# Shaping a nanobody for an anti-sigma factor antagonist

The target is the anti-sigma factor antagonist from a Lentisphaerota bacterium.

Target sequence: MEIITEKVGTVLKMSIKGRLVVSTTEEFKNALADAVVENQQIVLDLTEMSYIDSSGLGAMVFAQQKLSEKGGELRLAGLQPKPRIVFDITKVYRIFEIFDSVDMAIESFNSNA

Starting nanobody, numbered sequentially along the chain: QVQLVESGGGLVQPGGSLRLSCAASGSLSRFFIVGWYRQAPGEQRESVASMVLVDTLIYADSVKGRFTISRDNAKNTVALQMNSLKPEDTAVYYCHATDFERRRFVKYWGQGTQVTVSS

Predicted structure:
């Protein structure tokens, strides 16, 4: 699993490549925790995320709660069909705004100004 | 209305252990997040341990390996086992539960229980 971060204006883009499962989730949790400390607007680019389990979803839900406490938000982009099934089963789609592309997700923070 | 009641706080020597318990008046399984926060004098309330989506456990770096969150569905309680306690763990510990309602997070808090780690 690979994590790449990039600031785009006030937005931190975090791109995930590969699988988010118990064996790789600790790295993801730590990256999200650091991002939440430093940023209020985060986009998760899930375009190259091939799989996610409940541990990866739990990390995302926790980060969203933390961001909401400081007036921020975690928005998602590029969620693929296979991982989307896990979002549907767990109903976590209720908590997140999910965009078809990273550009749409980043721009969504500007339109809320 | 959900009521959360903590118990198990107290005074303990460095290196000692305590077990905190939180009893809920309603089912804990309805919440996205259940767990423990703490607040030391003059500081902001911080997350200590959380159980997210029933079975995902998240710990603050400062307590990893020393604290364990668990739940008892039959008793409708969540517990925090605190081992190898340090003076910097001294704080009021709060049970919390979080749901998502009407497009926002809604948090419920207990009254808090004092933990003091001192020789």
């Amino acid at each position: 699993m690979e994590i790449i971060t990039e600031k785009v204006g006030t937005v931190l883009k975090m791109s995930i490549k590969g699988r988010l499962v118990v064996s790789t989730t600790e790295e993801f949790k730590n990256a999200l925790a650091d991002a939440v400390v430093e940023n209020q607007q985060i986009v998760l680019d899930l375009t190259e995320m091939s799989y996610i389990d409940s541990s990866g979803l739990g990390a995302m839900v926790f980060a969203q709660q933390k961001l909401s406490e400081k007036g921020g938000e975690l928005r998602l982009a590029g969620l693929q069909p296979k991982p989307r099934i896990v979002f549907d089963i767990t109903k976590v789609y209720r908590i997140f705004e999910i965009f078809d592309s990273v550009d749409m997700a980043i721009e969504s923070f500007n339109s809320n100004a | 209305q959900v009521q959360l009641v903590e118990s198990g706080g107290g005074l303990v020597q460095p290196g000692g252990s305590l077990r905190l318990s939180c009893a809920a008046s309603g089912s804990l399984s309805r919440f996205f997040i259940v767990g423990w926060y703490r607040q030391a004098p003059g500081e902001q309330r911080e997350s200590v341990a959380s159980m997210v989506l029933v079975d995902t456990l998240i710990y603050a770096d400062s307590v990893k390996g020393r604290f364990t969150i668990s739940r008892d569905n039959a008793k409708n309680t969540v517990a925090l086992q605190m081992n190898s306690l340090k003076p910097e763990d001294t704080a009021v510990y709060y049970c919390h539960a979080t749901d998502f309602e009407r497009r926002r997070f809604v948090k419920y808090w207990g009254q808090g229980t004092q933990v003091t780690v001192s020789s």

Every structure here, and every verdict on whether a mutation strengthens, weakens or preserves binding, is computed rather than measured.

## Around the target's Phe62

What does Ile58→Phe in the nanobody's CDR2 loop do?

Prediction: Binding is much stronger. Isoleucine rests only against target Phe62, whereas phenylalanine keeps that contact and also reaches target Lys29 and Ala59. The broad ring probably covers more nonpolar surface, including the hydrocarbon stem of the lysine. This variant becomes the parent sequence, the best design so far and the basis for the next round.

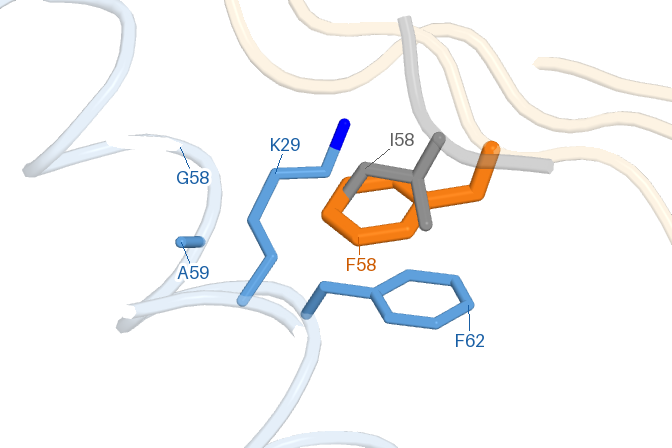
Ile58→Phe, with the old side chain in gray, the new one in orange, and target Lys29, Gly58, Ala59 and Phe62 in blue. In every panel, a dashed line is a polar contact in that particular model; the description keeps to bonds found in a majority of the models.

What happens with Ser50→Gly and Phe58→Trp together in CDR2?

Prediction: The pair binds much more weakly, so the parent sequence stays. Glycine gives up serine's faint contact with target Phe62, and tryptophan meets Phe62 but loses Lys29 and Ala59. New links from binder Asp55 to target Ser54 and binder Asp99 to target Arg94 do not compensate. The larger ring may fit poorly, though glycine could also loosen the loop.

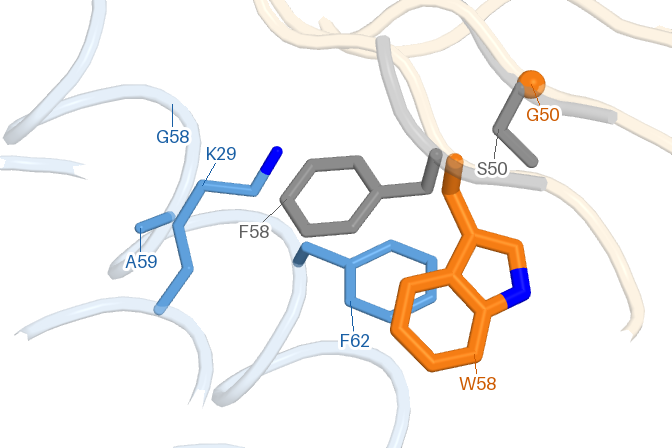
Phe58→Trp and Ser50→Gly beside target Lys29, Gly58, Ala59 and Phe62.

How does Phe58→Ile fare alongside Phe100→Ile in CDR3?

Prediction: Much weaker binding follows, and neither mutation is kept. Binder position 58 again touches only target Phe62. Binder Ile100 still meets target Ile95, but loses the packing and backbone hydrogen bond that Phe100 makes with target Arg94. Both sites give up a ring and some coverage, so both may contribute.

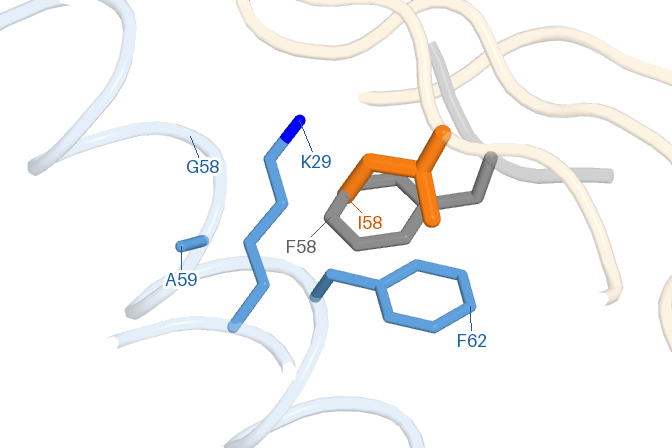
Phe58→Ile beside target Lys29, Gly58, Ala59 and Phe62.

## CDR3 and the middle of CDR2

Does Arg103→Phe in CDR3 change binding?

Prediction: It is weaker, and arginine stays. Neither side chain holds a lasting contact with the target here, and binder Lys107 even gains a salt bridge to target Glu69. The contacts do not explain this result.

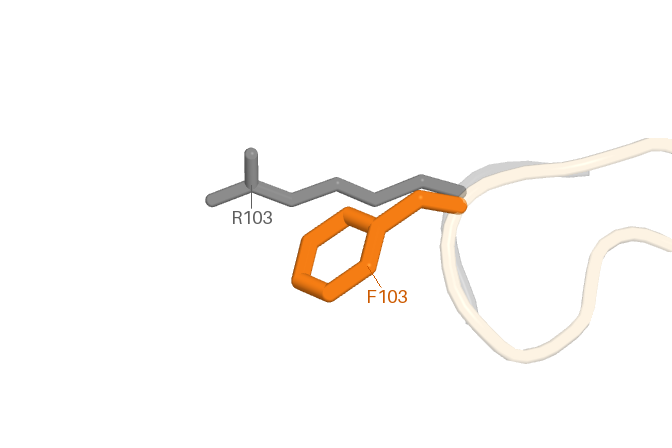
Arg103→Phe, with no target residue near enough to draw.

What comes of Thr56→Lys in CDR2?

Prediction: This variant binds more weakly and is set aside. Threonine hydrogen-bonds to the backbone of target Ser54 and lies against target Gly58. Lysine still bonds to Ser54, but its packing shifts to target Ser54 and Ser55, and binder Leu57 loses its backbone hydrogen bond to target Lys29. A short side chain may nestle more easily against the helix where glycine leaves it exposed.

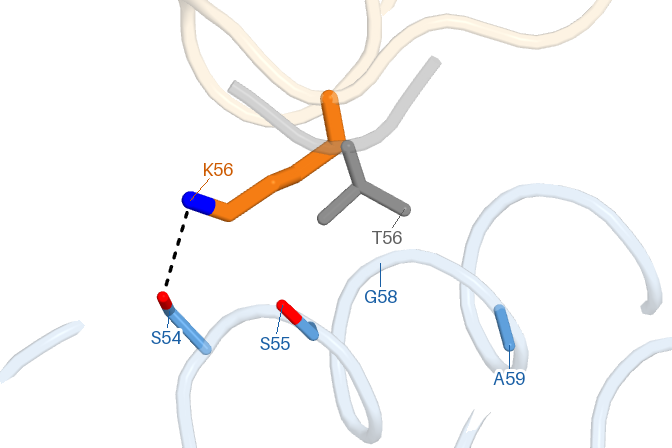
Thr56→Lys with target Ser54, Ser55, Gly58 and Ala59.

What is the effect of Phe100→Val in CDR3?

Prediction: Binding weakens, so the parent sequence is unchanged. Valine preserves the backbone hydrogen bond to target Arg94 and the contact with target Ile95, but no longer lies against Arg94. Since the hydrogen bond survives, the likely cost is the surface that a large ring covers and a small branched side chain cannot.

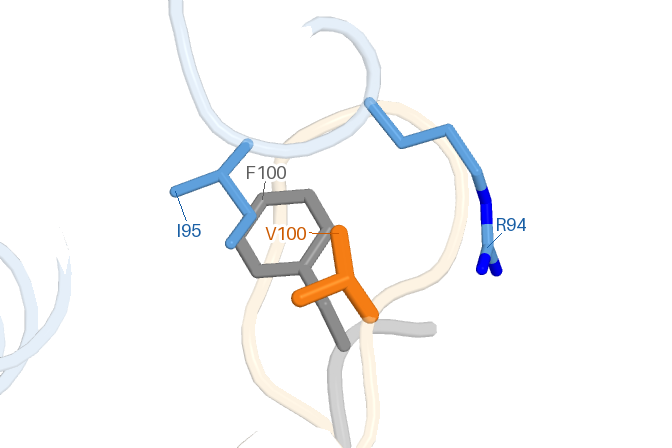
Phe100→Val with target Arg94 and Ile95.

How does the design respond to Phe105→Tyr in CDR3?

Prediction: Tyrosine gives weaker binding and is dropped. Phenylalanine sits against target Gln64, Gln65, Ser68 and Ile95, while tyrosine only grazes Gln65 and Ser68. The added hydroxyl may be hard to accommodate in the same orientation. Polar neighbors alone do not guarantee that a polar group finds a partner.

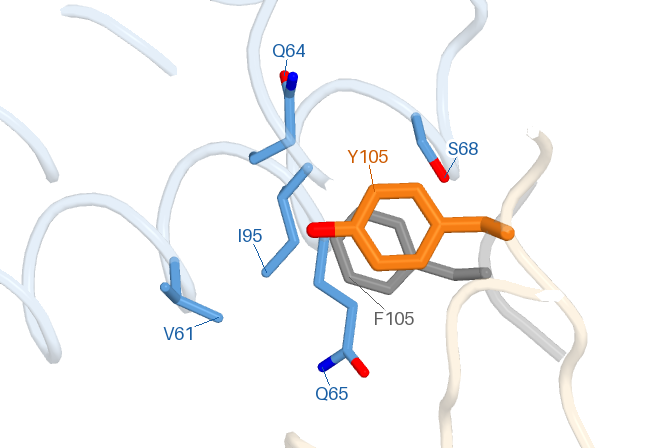
Phe105→Tyr among target Val61, Gln64, Gln65, Ser68 and Ile95.

## The CDR2 and CDR1 loops

What does the nanobody's Leu57→Ile do in CDR2?

Prediction: Binding is about the same, and leucine remains. The backbone hydrogen bond from this position to target Lys29 gives way to a glancing contact, which suggests that the bond contributes little by itself.

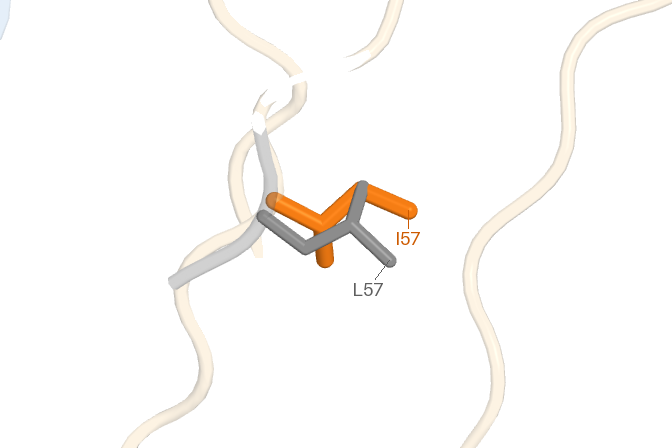
Binder Leu57→Ile, with no target residue close enough to show.

What about Leu53→Ser in the same loop?

Prediction: Binding becomes much weaker, and leucine is retained. It covers a nonpolar patch formed by target Leu57, Gly58, Val61 and Val92, where serine finds no stable contact. Binder Phe100 also loses its backbone hydrogen bond to target Arg94. This lone mutation points to Leu53 as a hydrophobic anchor, whose loss is not offset by salt bridges gained elsewhere.

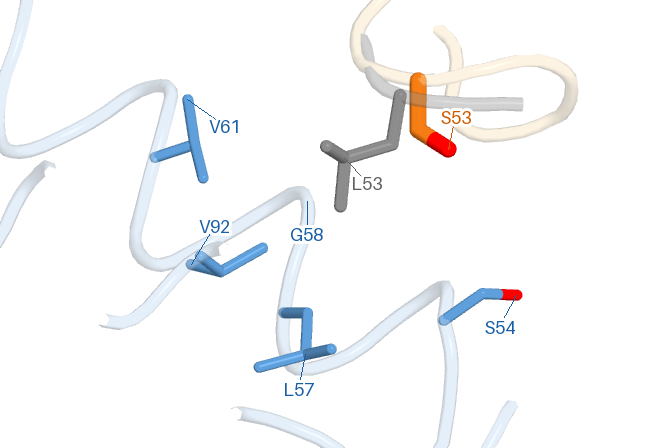
Leu53→Ser facing target Ser54, Leu57, Gly58, Val61 and Val92.

Do Ser29→Phe and Arg30→Lys in CDR1 make a difference?

Prediction: Binding is essentially unchanged, and the pair is not carried forward. Neither position engages the target consistently, before or after. An added aromatic ring apparently offers little without a surface to lie against.

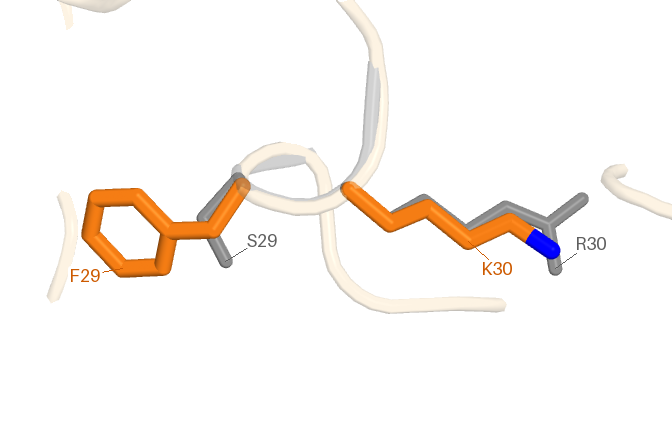
Ser29→Phe and Arg30→Lys, with no target residue within drawing range.

## CDR3 beside the target's Gln65 and Arg94

What follows from Phe105→Leu in CDR3?

Prediction: Binding is stronger, and Leu105 joins the parent sequence. Leucine keeps target Gln65 and Ser68 while giving up Gln64 and Ile95. Meanwhile, binder Thr98 gains a hydrogen bond to target Gln65, and binder Asp99 gains a salt bridge to target Arg94. Binder Phe100 shifts its packing from Arg94 to Gln64, and binder Leu53 loses target Val92. The smaller nonpolar side chain may let the rest of CDR3 settle more favorably, despite touching less itself.

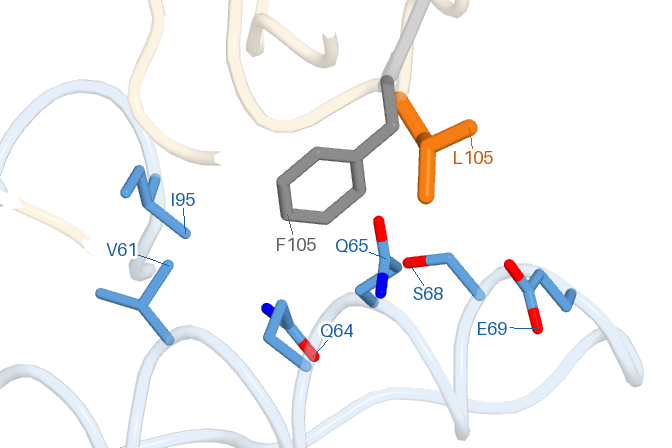
Phe105→Leu among target Val61, Gln64, Gln65, Ser68, Glu69 and Ile95.

How do Thr56→Ser in CDR2 and Phe100→Trp in CDR3 fare together?

Prediction: They give stronger binding, and both enter the parent sequence. Tryptophan retains the contacts with target Gln64 and Ile95 and the backbone hydrogen bond to Arg94, while extending to Val61 and Gln65. Serine trades packing against target Gly58 for a hydrogen bond to the backbone of target Ser54, and binder Leu53 regains target Val92. The wider ring plausibly bridges the target's helices more fully, but this round cannot separate the two mutations.

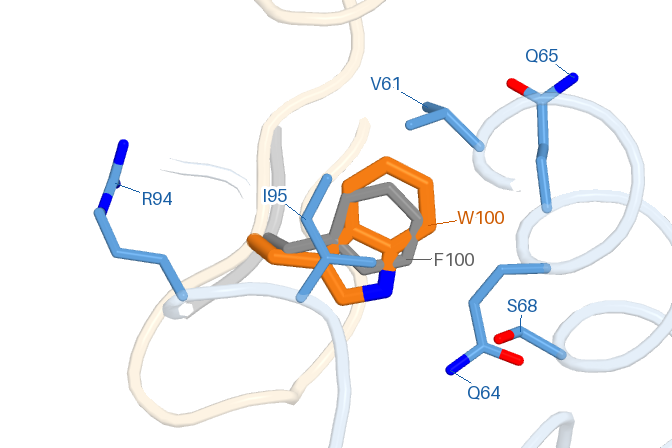
Phe100→Trp among target Val61, Gln64, Gln65, Ser68, Arg94 and Ile95.

What happens when CDR3 takes Arg103→Trp and Lys107→Phe?

Prediction: The result is weaker binding, and both are discarded. In the current parent sequence, Arg103 lies along target Ile95, Phe96 and Glu97. Tryptophan loses Ile95 but adds hydrogen bonds to the backbone of target Tyr93 and Phe96. Binder Phe107 still touches target Gln65, but lacks lysine's hydrogen bond to it and salt bridge to target Glu69. Losing that charge pair may matter, although neither mutation is tested alone.

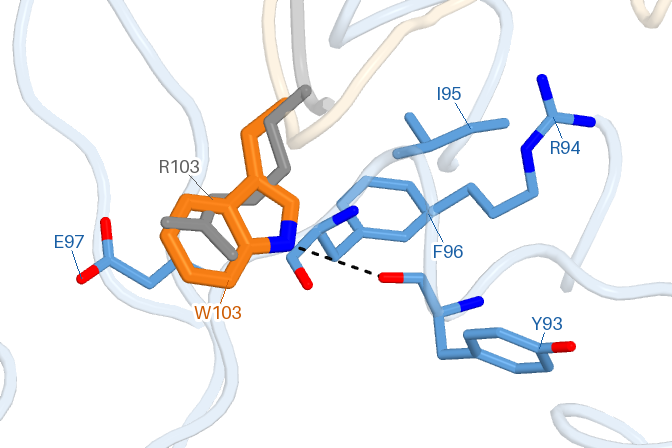
Arg103→Trp along target Tyr93, Arg94, Ile95, Phe96 and Glu97.

What is the effect of His96→Pro with Leu105→Glu, both in CDR3?

Prediction: Binding is weaker than in the parent sequence, which stands. Proline removes histidine's light contact with target Gln65. Glutamate hydrogen-bonds to Gln65, but leaves target Ser68 and brings a negative charge near target Glu69. Binder Thr98 and Asp99 lose their polar links, and binder Phe32 leaves target Arg94. Charge repulsion, a backbone distorted by proline, or both could be responsible.

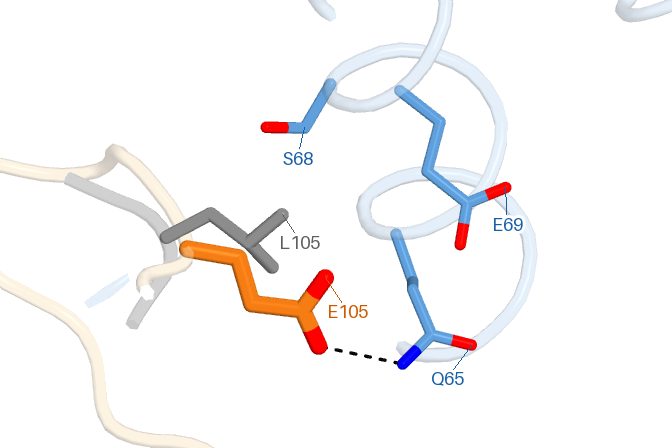
Leu105→Glu near target Gln65, Ser68 and Glu69.

## CDR2 along the target's helix

What do Ser50→Asp in CDR2 and Arg102→Gly in CDR3 bring?

Prediction: Binding holds about level, and neither is adopted. Aspartate keeps serine's contact with target Phe62 and adds a hydrogen bond to Gln65, while binder position 102 only skims the target either way. Hydrogen bonds appear to target Lys66 and Ser68, but binder Tyr37 and Thr98 lose theirs to target Gln65, as does binder Arg103 to target Arg94. The gains and losses seem to cancel.

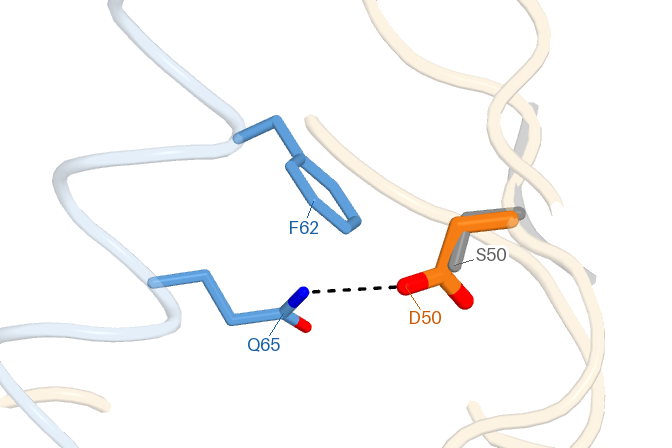
Ser50→Asp beside target Phe62 and Gln65.

Does Asp55→Thr in CDR2 alter binding?

Prediction: There is no clear change, so aspartate stays. Both side chains merely brush target Ser54, and binder Arg103 slips away from target Ile95. The negative charge at binder position 55 appears to matter little.

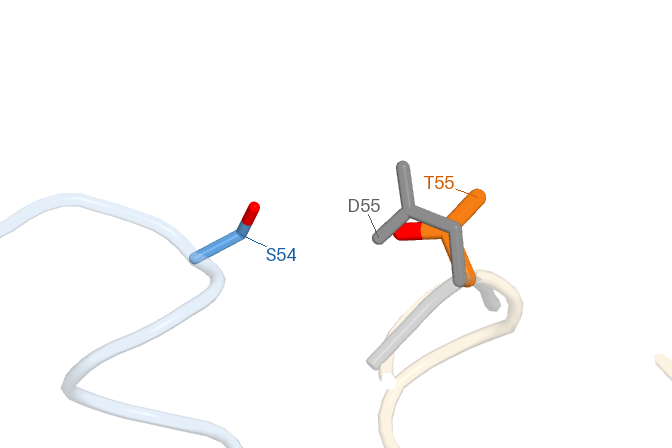
Asp55→Thr next to target Ser54.

How does CDR2 respond to Val52→Asn with Phe58→Trp?

Prediction: This combination binds much more weakly and is not kept. Asparagine stays against target Val61 and Phe62 and replaces valine's packing on target Gly58 with a hydrogen bond to its backbone. Tryptophan keeps only Phe62, losing target Lys29, Gly58 and Ala59, and binder Phe32 loses target Lys91 and Val92. Burying a polar amide may be costly, and tryptophan again covers less than phenylalanine, but their effects cannot be separated.

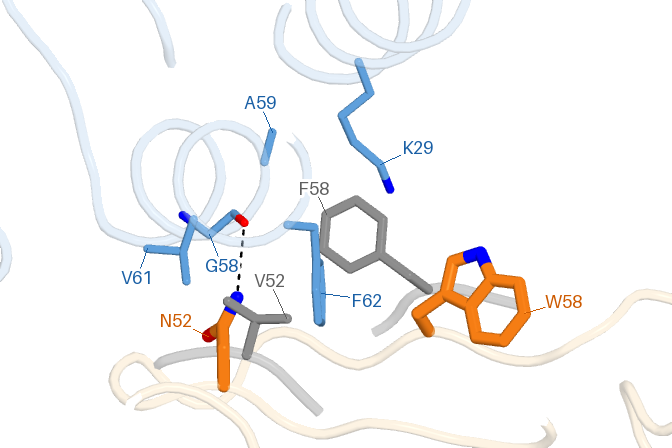
Val52→Asn and Phe58→Trp with target Lys29, Gly58, Ala59, Val61 and Phe62.

## What this target wants from a binder

The best design combines Thr56→Ser, Ile58→Phe, Phe100→Trp and Phe105→Leu. Its predicted binding is much stronger than the starting nanobody's, and its interface is modelled with confidence.

Final sequence: QVQLVESGGGLVQPGGSLRLSCAASGSLSRFFIVGWYRQAPGEQRESVASMVLVDSLFYADSVKGRFTISRDNAKNTVALQMNSLKPEDTAVYYCHATDWERRRLVKYWGQGTQVTVSS

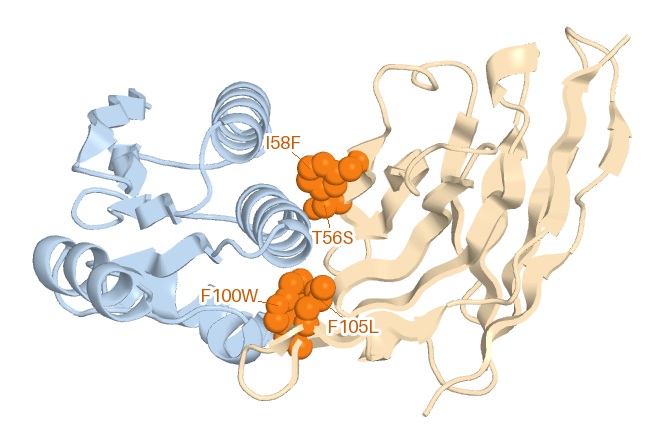
The final complex, with the target in pale blue, the binder in pale orange and the side chains that differ from the start as orange spheres.

The predictions favor a nonpolar CDR2 face against the target helix running through Gly58, Val61 and Phe62. Binder Leu53 and Phe58 have the clearest support, with Val52 packing on the same helix and a small hydroxyl-bearing residue at position 56 meeting the backbone of target Ser54.

In CDR3, they favor a large aromatic at position 100, spanning target Val61, Gln64, Gln65 and Ile95, and leucine over phenylalanine or tyrosine at 105. Binder Phe32 and Ile33 add packing from CDR1. Polar contacts complete the modelled interface: binder Tyr37 and Thr98 bond to target Gln65, while binder Asp99 and Lys107 pair with target Arg94 and Glu69, respectively.

On the binder, the predictions argue against serine at 53, lysine at 56, a small side chain at 100 and phenylalanine at 103. With less certainty, because these mutations come in pairs, they also discourage asparagine at 52, tryptophan at 58, a negative charge at 105 and removing the positive charge at 107.